# Designing an antibody Fv against a HicB-like antitoxin

The target, a HicB-like antitoxin domain-containing protein from Pseudomonadota: MRFVLALHTDDGVAYGVTVPDLPGCFSAGETLDQAIENAYEAIDAHVELLMDEGESLPELRPLAIHQANPDLSGAVWVVIEVAVERYLSHRK

The starting Fv: VH: QITLKESGPTLVKPTQTLTLTCTFSGFSLSTGNILVSWIRQPPGKALEWLASIILPGPRLNNPSLKSRLTVTKDTSKNQVVLTMTNMDPVDTATYYCARLQQSTRDRPMRFIWGQGTLVTVSS VL: DIQMTQSPSSLSTSVGDRVTITCRASQDISIVLAWYQQKPGKAPKLLIYAASKLESGVASRFSGSGSGTDFTFTISSLQPEDVATYFCQQSYDLEWTFGQGTKLEIK

In silico complex, binder last:
Amino acid sequence: MRFVLALHTDDGVAYGVTVPDLPGCFSAGETLDQAIENAYEAIDAHVELLMDEGESLPELRPLAIHQANPDLSGAVWVVIEVAVERYLSHRK
Amino acid sequence: QITLKESGPTLVKPTQTLTLTCTFSGFSLSTGNILVSWIRQPPGKALEWLASIILPGPRLNNPSLKSRLTVTKDTSKNQVVLTMTNMDPVDTATYYCARLQQSTRDRPMRFIWGQGTLVTVSS
Amino acid sequence: DIQMTQSPSSLSTSVGDRVTITCRASQDISIVLAWYQQKPGKAPKLLIYAASKLESGVASRFSGSGSGTDFTFTISSLQPEDVATYFCQQSYDLEWTFGQGTKLEIK
């Protein structure tokens, strides 16, 4: 699945990550690359939790919808693909 | 281990400005702390969210208190700072800082709270 | 904003009894709900996260269930040390909101 990341920084070095289509899913890194790498693990863990609890996968909204959200103003926007198919076949 | 500690005055006079500091240990704010919140609890009452800082220019102030609140970040001191203007006796409460922990397999959606600091506004 | 309505506001019951507390969200919040225990003069203690997951070191008599808008917190067998105020919190949006709390007492 493809997830939108909203990345914010105060110093251009360390980044915080919000995953708008996965409410409650956050990550961070000491560099941009680390923040993105940590976001893969955060999304994977969050989706696993949702599937283990019998929840549906979230509806993924277009990037433009998230870019219009004033709470995410000033983000650097990244789209990543996370392989979550294994959790669909092992639902509890 | 990440810990948070609130510090600041315990007694404030009406109309004065309150400045509270949340100091982090075991985590560096220079790595982009994405969600830090200030919450208060008046004696015997419910918790009330005050403000959060995600990154620069947060519009994440409680709308009823928006004009009175400023949340800033001092990465050199590993601190998040709450400033609240025009204090009143009704603002007497225990003030907490809290951080939403990064989602991991061991700790998804987990919050880390400071121990709190009581601020009394004496008329 | 997302309003959390908690019920009951207070409860008095006996040691060994089953305790049930509910929270209702004003909109669908999936499972993004936590339950806290707070004793007088202390910071909130996390008991349940993600609606149903037990925090490390928390006794197994505590449990949570629900998704969407209706959530339930249960103490299977009340112990004397469970006298506290309990409340829910949503973090589905960035403006956290809390239930008003349930004061639990032993009669």
């Amino acid at each position: 699945m493809r997830f939108v990341l909203a990345l914010h920084t105060d110093d251009g070095v360390a980044y915080g990550v919000t995953v708008p289509d996965l409410p409650g899913c956050f990550s961070a890194g000491e560099t941009l690359d680390q923040a993105i790498e940590n976001a893969y693990e955060a999304i994977d863990a969050h989706v696993e939790l949702l599937m283990d609890e019998g929840e549906s996968l979230p509806e993924l909204r277009p990037l433009a919808i998230h870019q219009a959200n004033p709470d995410l103003s000033g983000a650097v926007w990244v789209v990543i693909e996370v392989a979550v198919e294994r959790y669909l076949s092992h639902r509890k | 281990q990440i810990t948070l500690k609130e510090s600041g005055p315990t007694l404030v006079k009406p109309t004065q400005t309150l400045t509270l500091t949340c100091t982090f240990s075991g985590f560096s704010l220079s790595t982009g702390n994405i969600l830090v919140s200030w919450i208060r609890q008046p004696p015997g009452k419910a918790l009330e969210w005050l403000a959060s800082i995600i990154l620069p220019g947060p519009r994440l102030n409680n709308p009823s208190l928006k004009s009175r609140l400023t949340v800033t970040k001092d990465t050199s001191k590993n601190q998040v700072v709450l400033t609240m203007t025009n204090m009143d006796p009704v603002d007497t409460a225990t003030y907490y800082c809290a951080r939403l922990q990064q989602s991991t397999r061991d700790r998804p959606m987990r919050f880390i709270w400071g121990q709190g600091t009581l601020v009394t506004v004496s008329s | 904003d997302i309003q959390m309505t908690q019920s009951p506001s207070s409860l008095s019951t006996s040691v060994g009894d089953r305790v049930t507390i509910t929270c209702r969200a004003s909109q669908d919040i999936s499972i993004v709900l936590a339950w806290y225990q707070q004793k007088p003069g202390k910071a909130p203690k996390l008991l349940i996260y993600a609606a149903s997951k037990l925090e490390s070191g928390v006794a197994s008599r505590f449990s949570g269930s629900g998704s969407g808008t209706d959530f339930t917190f249960t103490i299977s067998s009340l112990q004397p040390e469970d006298v506290a105020t309990y409340f829910c919190q949503q973090s589905y949006d960035l403006e956290w909101t809390f239930g008003q709390g349930t004061k639990l007492e032993i009669k």

The site includes a strand carrying Phe26 and Ser27, and a helix where Ala45 and Leu49 lie among the acidic Glu41, Asp44, Glu48 and Glu53. Antibody residues are marked heavy-chain or light-chain, and all others belong to the target. Numbering is sequential along each chain.

Every binding verdict here, like every structure, comes from computation rather than measurement. Each round is compared with the incumbent, the best design so far, and its substitutions carry forward only if it ranks higher.

## Round 1: heavy-chain Leu55→Thr/Ser103→Met, light-chain Leu94→Asn

Problem: After these substitutions, does the Fv bind more or less avidly?

Solution: Apparently neither; predicted binding looks unchanged. In CDR-H3, heavy-chain Met103 trades hydrogen bonds with the Gly24 and Phe26 backbone for packing against Ala45 and Leu49. Light-chain Asn94 loses leucine's contact with Phe26. Gains and losses may cancel.

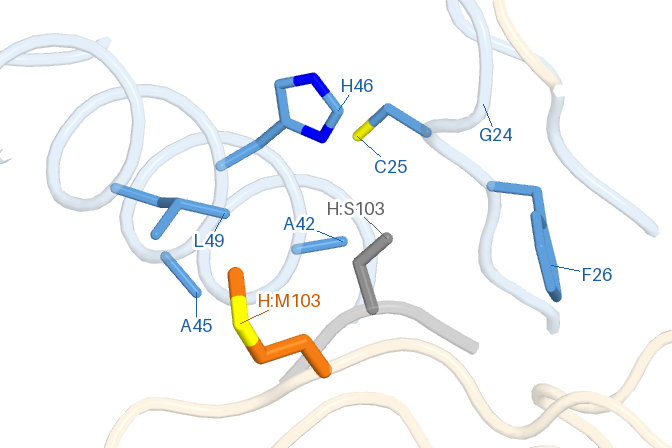
Heavy-chain Ser103→Met near Gly24, Phe26, Ala45 and Leu49, with the old side chain gray, the new one orange and target residues blue. The close-ups each come from a single predicted structure, whose polar contacts are dashed; a bond that most other predictions lack is treated as absent in the text.

## Round 2: heavy-chain Thr31→Arg/Leu100→Trp/Gln102→His

Problem: Do these substitutions strengthen binding?

Solution: No, modelled binding stays about the same. Heavy-chain Trp100 and His102 both rest against Phe26, while heavy-chain Arg31 only grazes Glu30, forming no salt bridge.

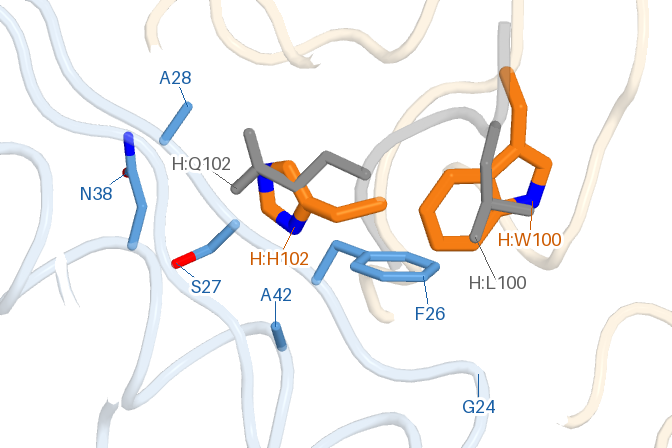
Heavy-chain Leu100→Trp/Gln102→His beside Phe26 and Ser27.

## Round 3: heavy-chain Gly32→Val/Ser103→Leu, light-chain Leu94→Tyr

Problem: Does this variant lose or gain affinity relative to the incumbent?

Solution: Neither is predicted. The pose shifts, and light-chain Tyr94 leaves Phe26 for Thr18 and the Cys25 backbone. Heavy-chain Leu103, like methionine, exchanges hydrogen bonds for packing on the helix.

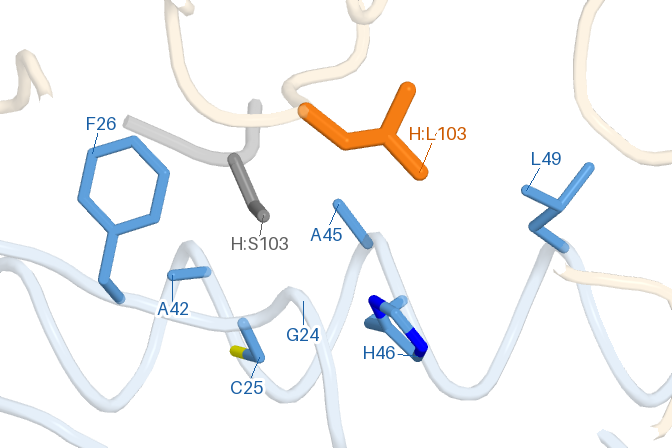
Heavy-chain Ser103→Leu with Gly24, Phe26, Ala45 and Leu49.

## Round 4: light-chain Lys53→Arg

Problem: Does this substitution help or hurt?

Solution: It helps predicted binding, and the variant becomes the incumbent. Both CDR-L2 side chains lie against Leu49 and form a salt bridge with Glu53, so the contacts do not explain the gain. Arginine's broader charged group may suit this acidic patch better.

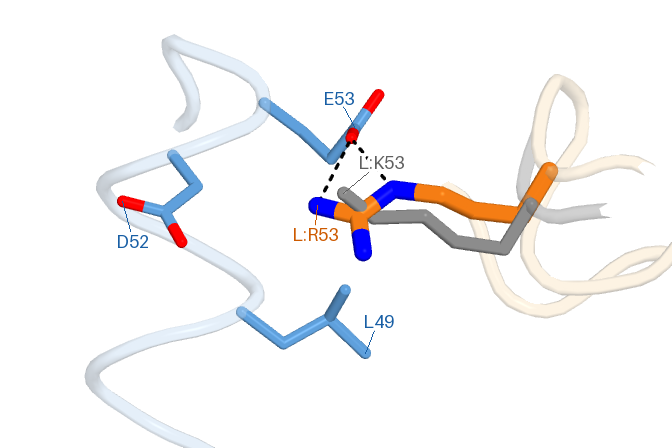
Light-chain Lys53→Arg beside Leu49, Asp52 and Glu53.

## Round 5: heavy-chain Leu55→Val/Pro58→Tyr/Leu100→Gln

Problem: With these changes, does the Fv bind more or less avidly?

Solution: Far more avidly, the prediction suggests, and all three carry forward. In CDR-H2, heavy-chain Val55 settles onto Ala14, Tyr15 and Gly16, whereas leucine only brushed Ala28. Heavy-chain Tyr58 keeps proline's His8 contact and adds Thr18, while heavy-chain Gln100 stays on Phe26. Wider coverage of the strands plausibly helps, though no substitution is tested alone.

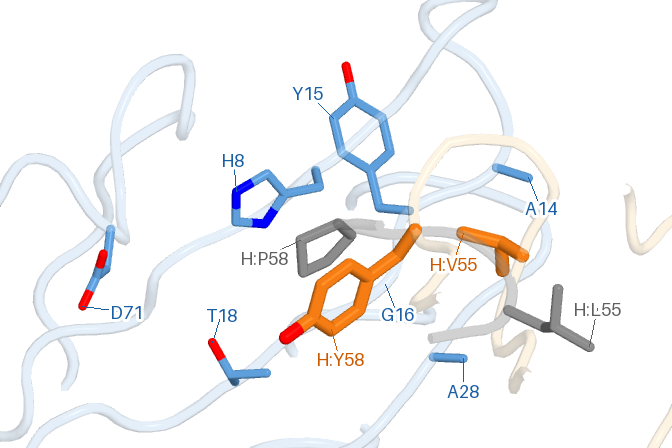
Heavy-chain Leu55→Val/Pro58→Tyr with His8, Ala14, Tyr15, Gly16 and Thr18.

## Round 6: heavy-chain Ser103→Met

Problem: Does methionine on its own strengthen binding?

Solution: No, computed binding stays about level. Serine now packs only against Ala45. Methionine adds Leu49, but heavy-chain Arg105 loses its bonds to Asp44 and Tyr87, perhaps offsetting the extra packing.

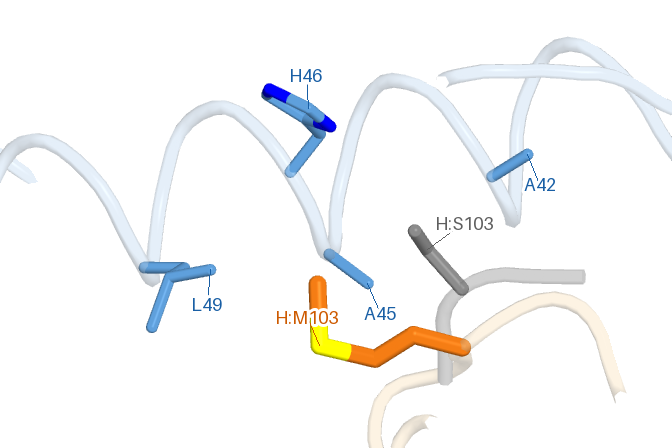
Heavy-chain Ser103→Met near Ala45 and Leu49.

## Round 7: heavy-chain Asn33→Trp/Gln102→Ser/Arg105→His

Problem: Is affinity lost or gained against the incumbent?

Solution: A large loss is predicted. Heavy-chain His105 gives up arginine's salt bridges to Asp44 and Glu48 and its hydrogen bond to Tyr87. Heavy-chain Ser102 loses glutamine's packing and its bond to the Asn38 backbone. Both replacements probably lack the reach, and new packing by heavy-chain Trp33 does not compensate.

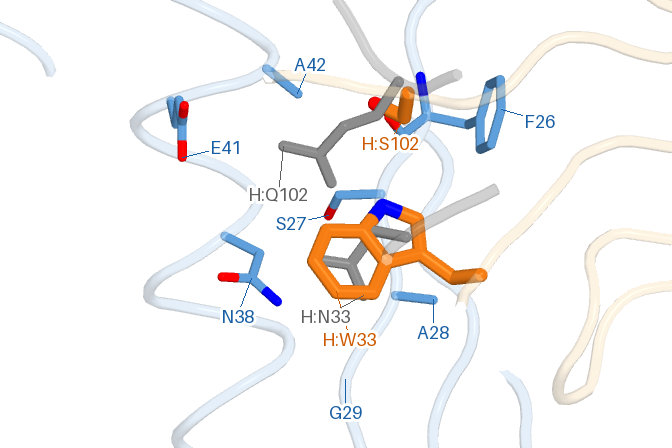
Heavy-chain Asn33→Trp/Gln102→Ser with Phe26, Ser27, Ala28 and Asn38.

## Round 8: heavy-chain Asn33→Asp/Gly57→Ile/Pro108→Leu

Problem: Does this combination help or hurt?

Solution: It hurts modelled binding badly. Heavy-chain Ile57 reaches Asp10 and Tyr15, but heavy-chain Val55 loses all three of its partners, suggesting crowding. Heavy-chain Leu108 lacks proline's Leu49 contact. Heavy-chain Asp33 gains a hydrogen bond to the Ala28 backbone, yet brings negative charge to an acidic site.

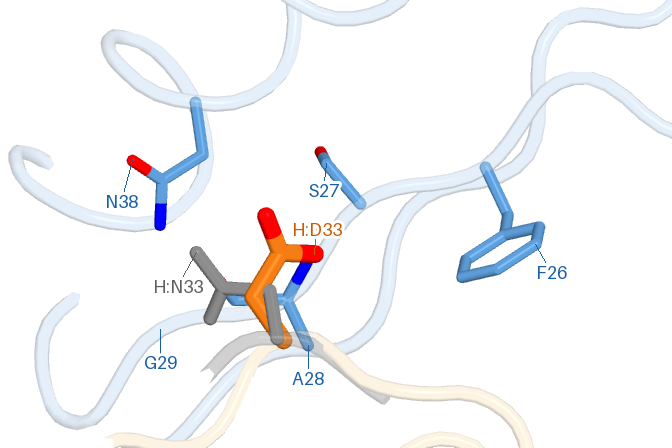
Heavy-chain Asn33→Asp near Ser27, Ala28 and Asn38.

## Round 9: light-chain Ser91→Tyr

Problem: Is binding more or less avid with tyrosine here?

Solution: Neither, by the prediction. Both residues merely skim Gly24 from CDR-L3, so the ring seems to find no useful partner.

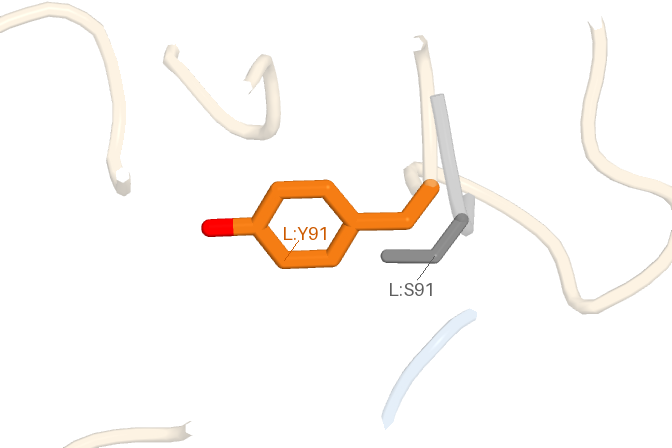
Light-chain Ser91→Tyr, with no target residue close enough to draw.

## Round 10: heavy-chain Val55→Ile/Gln100→Gly/Ser103→Met

Problem: Does this set strengthen binding?

Solution: No, predicted binding gets much weaker. Heavy-chain Ile55 leaves the Ala14–Gly16 stretch, and heavy-chain Gly100 has no side chain to lay on Phe26. Since heavy-chain Met103 alone is neutral, the other two are the likelier causes.

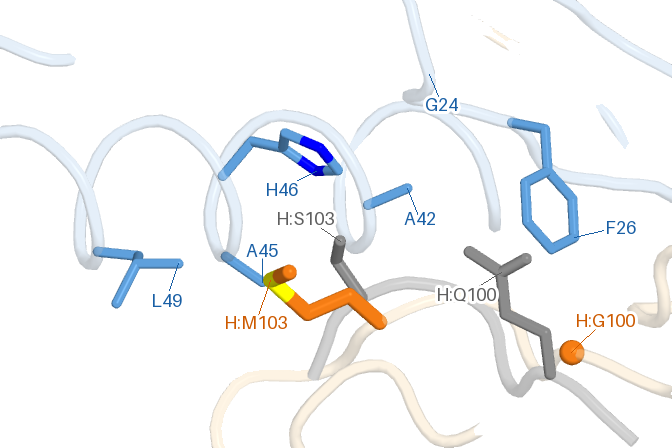
Heavy-chain Gln100→Gly/Ser103→Met with Phe26, Ala45, His46 and Leu49.

## Round 11: heavy-chain Gln101→Phe/Gln102→Trp/Pro108→Ile

Problem: Does this more hydrophobic CDR-H3 lose or gain affinity?

Solution: It loses predicted affinity. Heavy-chain Trp102 abandons Phe26, Ser27 and Asn38 for Ala45, His46 and Leu49, while heavy-chain Phe101 and Ile108 find no lasting partner. Asp44 switches from heavy-chain Arg105 to heavy-chain Arg107, suggesting a rearranged loop.

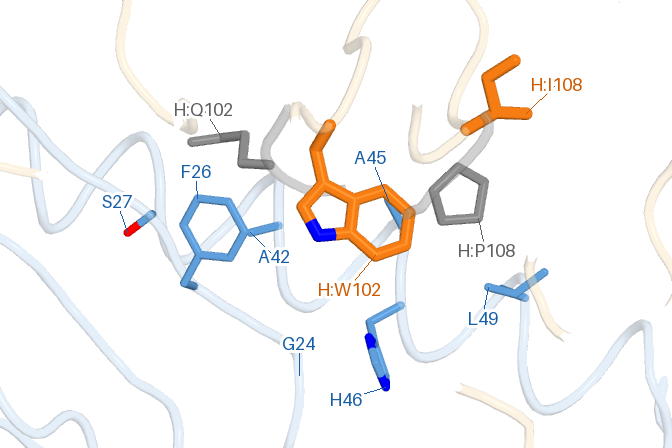
Heavy-chain Gln102→Trp/Pro108→Ile with Phe26, Ser27, His46 and Leu49.

## Round 12: heavy-chain Gly57→Tyr/Pro108→Tyr, light-chain Tyr92→Arg

Problem: Do these substitutions help or hurt?

Solution: They hurt computed binding greatly. Heavy-chain Tyr57 hydrogen-bonds to Asp11, but heavy-chain Val55 again loses its packing, and heavy-chain Tyr108 misses Leu49. Light-chain Arg92 preserves the contacts with Pro23 and Gly24, so suspicion falls on the heavy chain.

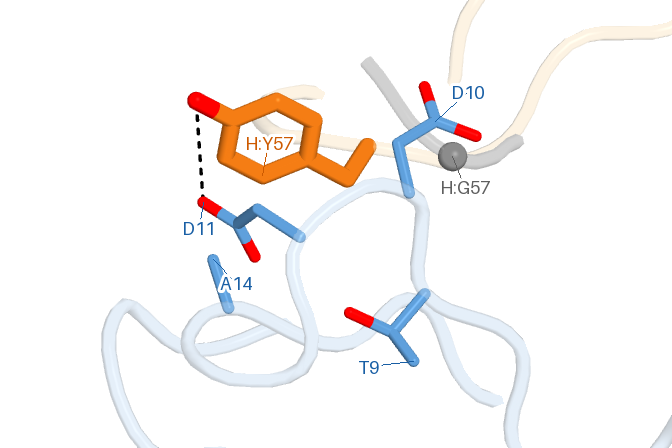
Heavy-chain Gly57→Tyr beside Asp10, Asp11 and Ala14.

## Round 13: heavy-chain Asn33→Arg/Met109→Pro, light-chain Val32→Leu

Problem: After these changes, does the Fv bind more or less avidly?

Solution: More avidly in the model, making this the incumbent. In CDR-H1, where asparagine hardly reached the target, heavy-chain Arg33 hydrogen-bonds to Asn38 and forms a salt bridge with Glu41. Light-chain Leu32 adds packing on His46, which also gains a hydrogen bond with heavy-chain Ser103. Together these seem to outweigh the Leu49 contact that heavy-chain Pro109 gives up.

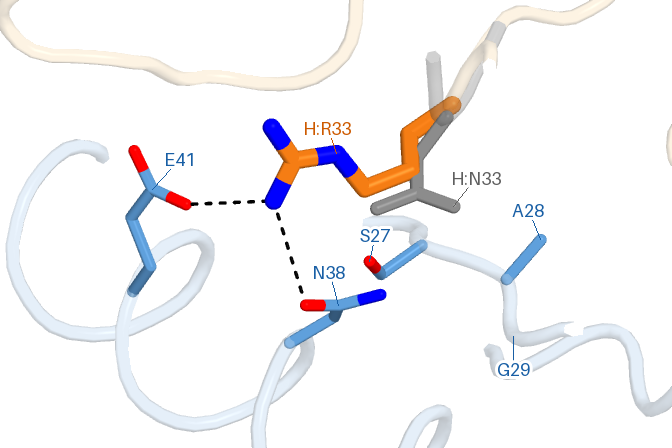
Heavy-chain Asn33→Arg near Asn38 and Glu41.

## Round 14: heavy-chain Arg33→Tyr/Arg110→Asn, light-chain Tyr92→Trp

Problem: Does this combination strengthen binding?

Solution: No, binding is predicted to weaken. Heavy-chain Tyr33 turns toward Ala28, Gly29 and Gln34, surrendering Asn38 and Glu41. Heavy-chain Asn110 loses only a marginal contact, and light-chain Trp92 keeps tyrosine's partners. The missing salt bridge and reduced positive charge are plausible causes.

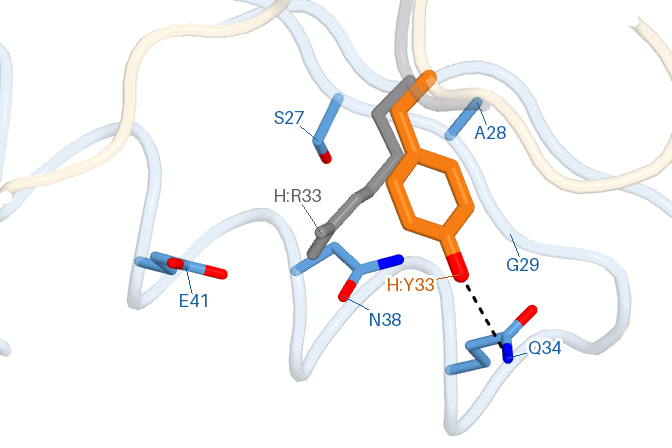
Heavy-chain Arg33→Tyr with Ala28, Gln34, Asn38 and Glu41.

## Round 15: heavy-chain Ile34→Glu/Val55→Tyr/Ser103→Ile

Problem: Relative to the incumbent, is affinity lost or gained?

Solution: Modelled affinity falls. Heavy-chain Tyr55 loses valine's seat on Ala14–Gly16, and heavy-chain Ile103 gains Leu49 but drops the hydrogen bond to His46. Heavy-chain Glu34 adds a charge with no partner on the target. Any of the three could contribute.

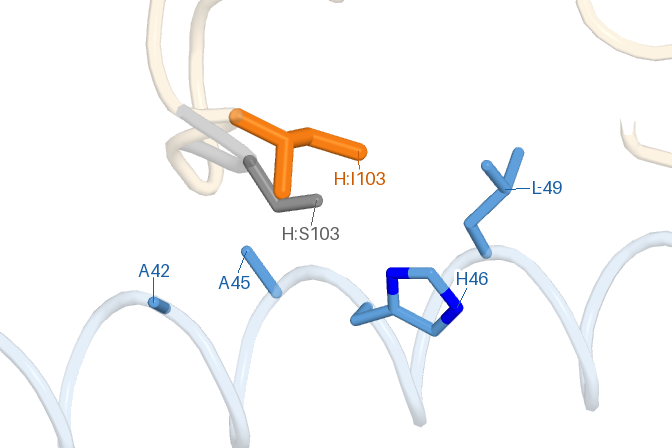
Heavy-chain Ser103→Ile beside Ala45, His46 and Leu49.

## Round 16: heavy-chain Gly57→Lys/Gln100→Phe, light-chain Tyr92→Asn

Problem: Does this set help or hurt?

Solution: It hurts predicted binding sharply. Heavy-chain Lys57 meets Thr9 and Asp10 without a salt bridge, and heavy-chain Val55 loses Tyr15. Heavy-chain Phe100 retains Phe26, but heavy-chain Gln102 loses Ser27, and light-chain Asn92 no longer covers Pro23. These scattered losses may add up.

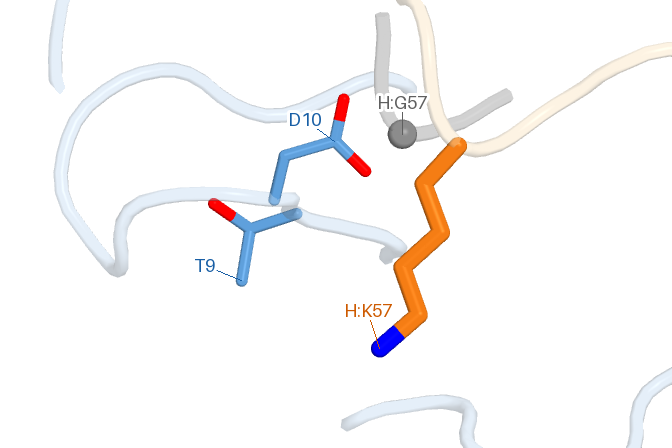
Heavy-chain Gly57→Lys near Thr9 and Asp10.

## What this target wants

The best design comes from round 13 and is predicted to bind far better than the start. It carries heavy-chain Asn33→Arg/Leu55→Val/Pro58→Tyr/Leu100→Gln/Met109→Pro and light-chain Val32→Leu/Lys53→Arg.

Its sequence: VH: QITLKESGPTLVKPTQTLTLTCTFSGFSLSTGRILVSWIRQPPGKALEWLASIIVPGYRLNNPSLKSRLTVTKDTSKNQVVLTMTNMDPVDTATYYCARQQQSTRDRPPRFIWGQGTLVTVSS VL: DIQMTQSPSSLSTSVGDRVTITCRASQDISILLAWYQQKPGKAPKLLIYAASRLESGVASRFSGSGSGTDFTFTISSLQPEDVATYFCQQSYDLEWTFGQGTKLEIK

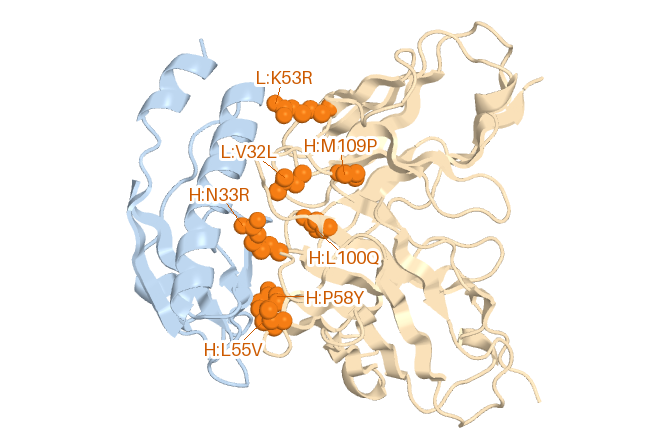
The final complex, with the target pale blue, the Fv pale orange and side chains that differ from the start as orange spheres.

The predictions favor arginines along the acidic helix: heavy-chain Arg33 at Glu41, heavy-chain Arg105 at Asp44 and Glu48, and light-chain Arg53 at Asp52 and Glu53. Only the last is tested in isolation. Nearby, nonpolar light-chain Ile31 and Leu32 cover Leu49, Leu50 and His46.

Across the strands, they favor compact heavy-chain Val55 on Ala14–Gly16 and aromatic heavy-chain Tyr58 on His8 and Thr18. Phe26 is surrounded by heavy-chain Leu35, Ile54, Gln100 and Gln102 and light-chain Leu94, all with enough side chain to pack against it.

Extra hydrophobic bulk at heavy-chain position 103 brings no predicted gain. Every variant replacing heavy-chain Val55, Gly57 or Pro108 fares worse, although always alongside other substitutions. The predictions therefore favor keeping these three, and avoiding large side chains that win a local contact while a neighbor loses its own.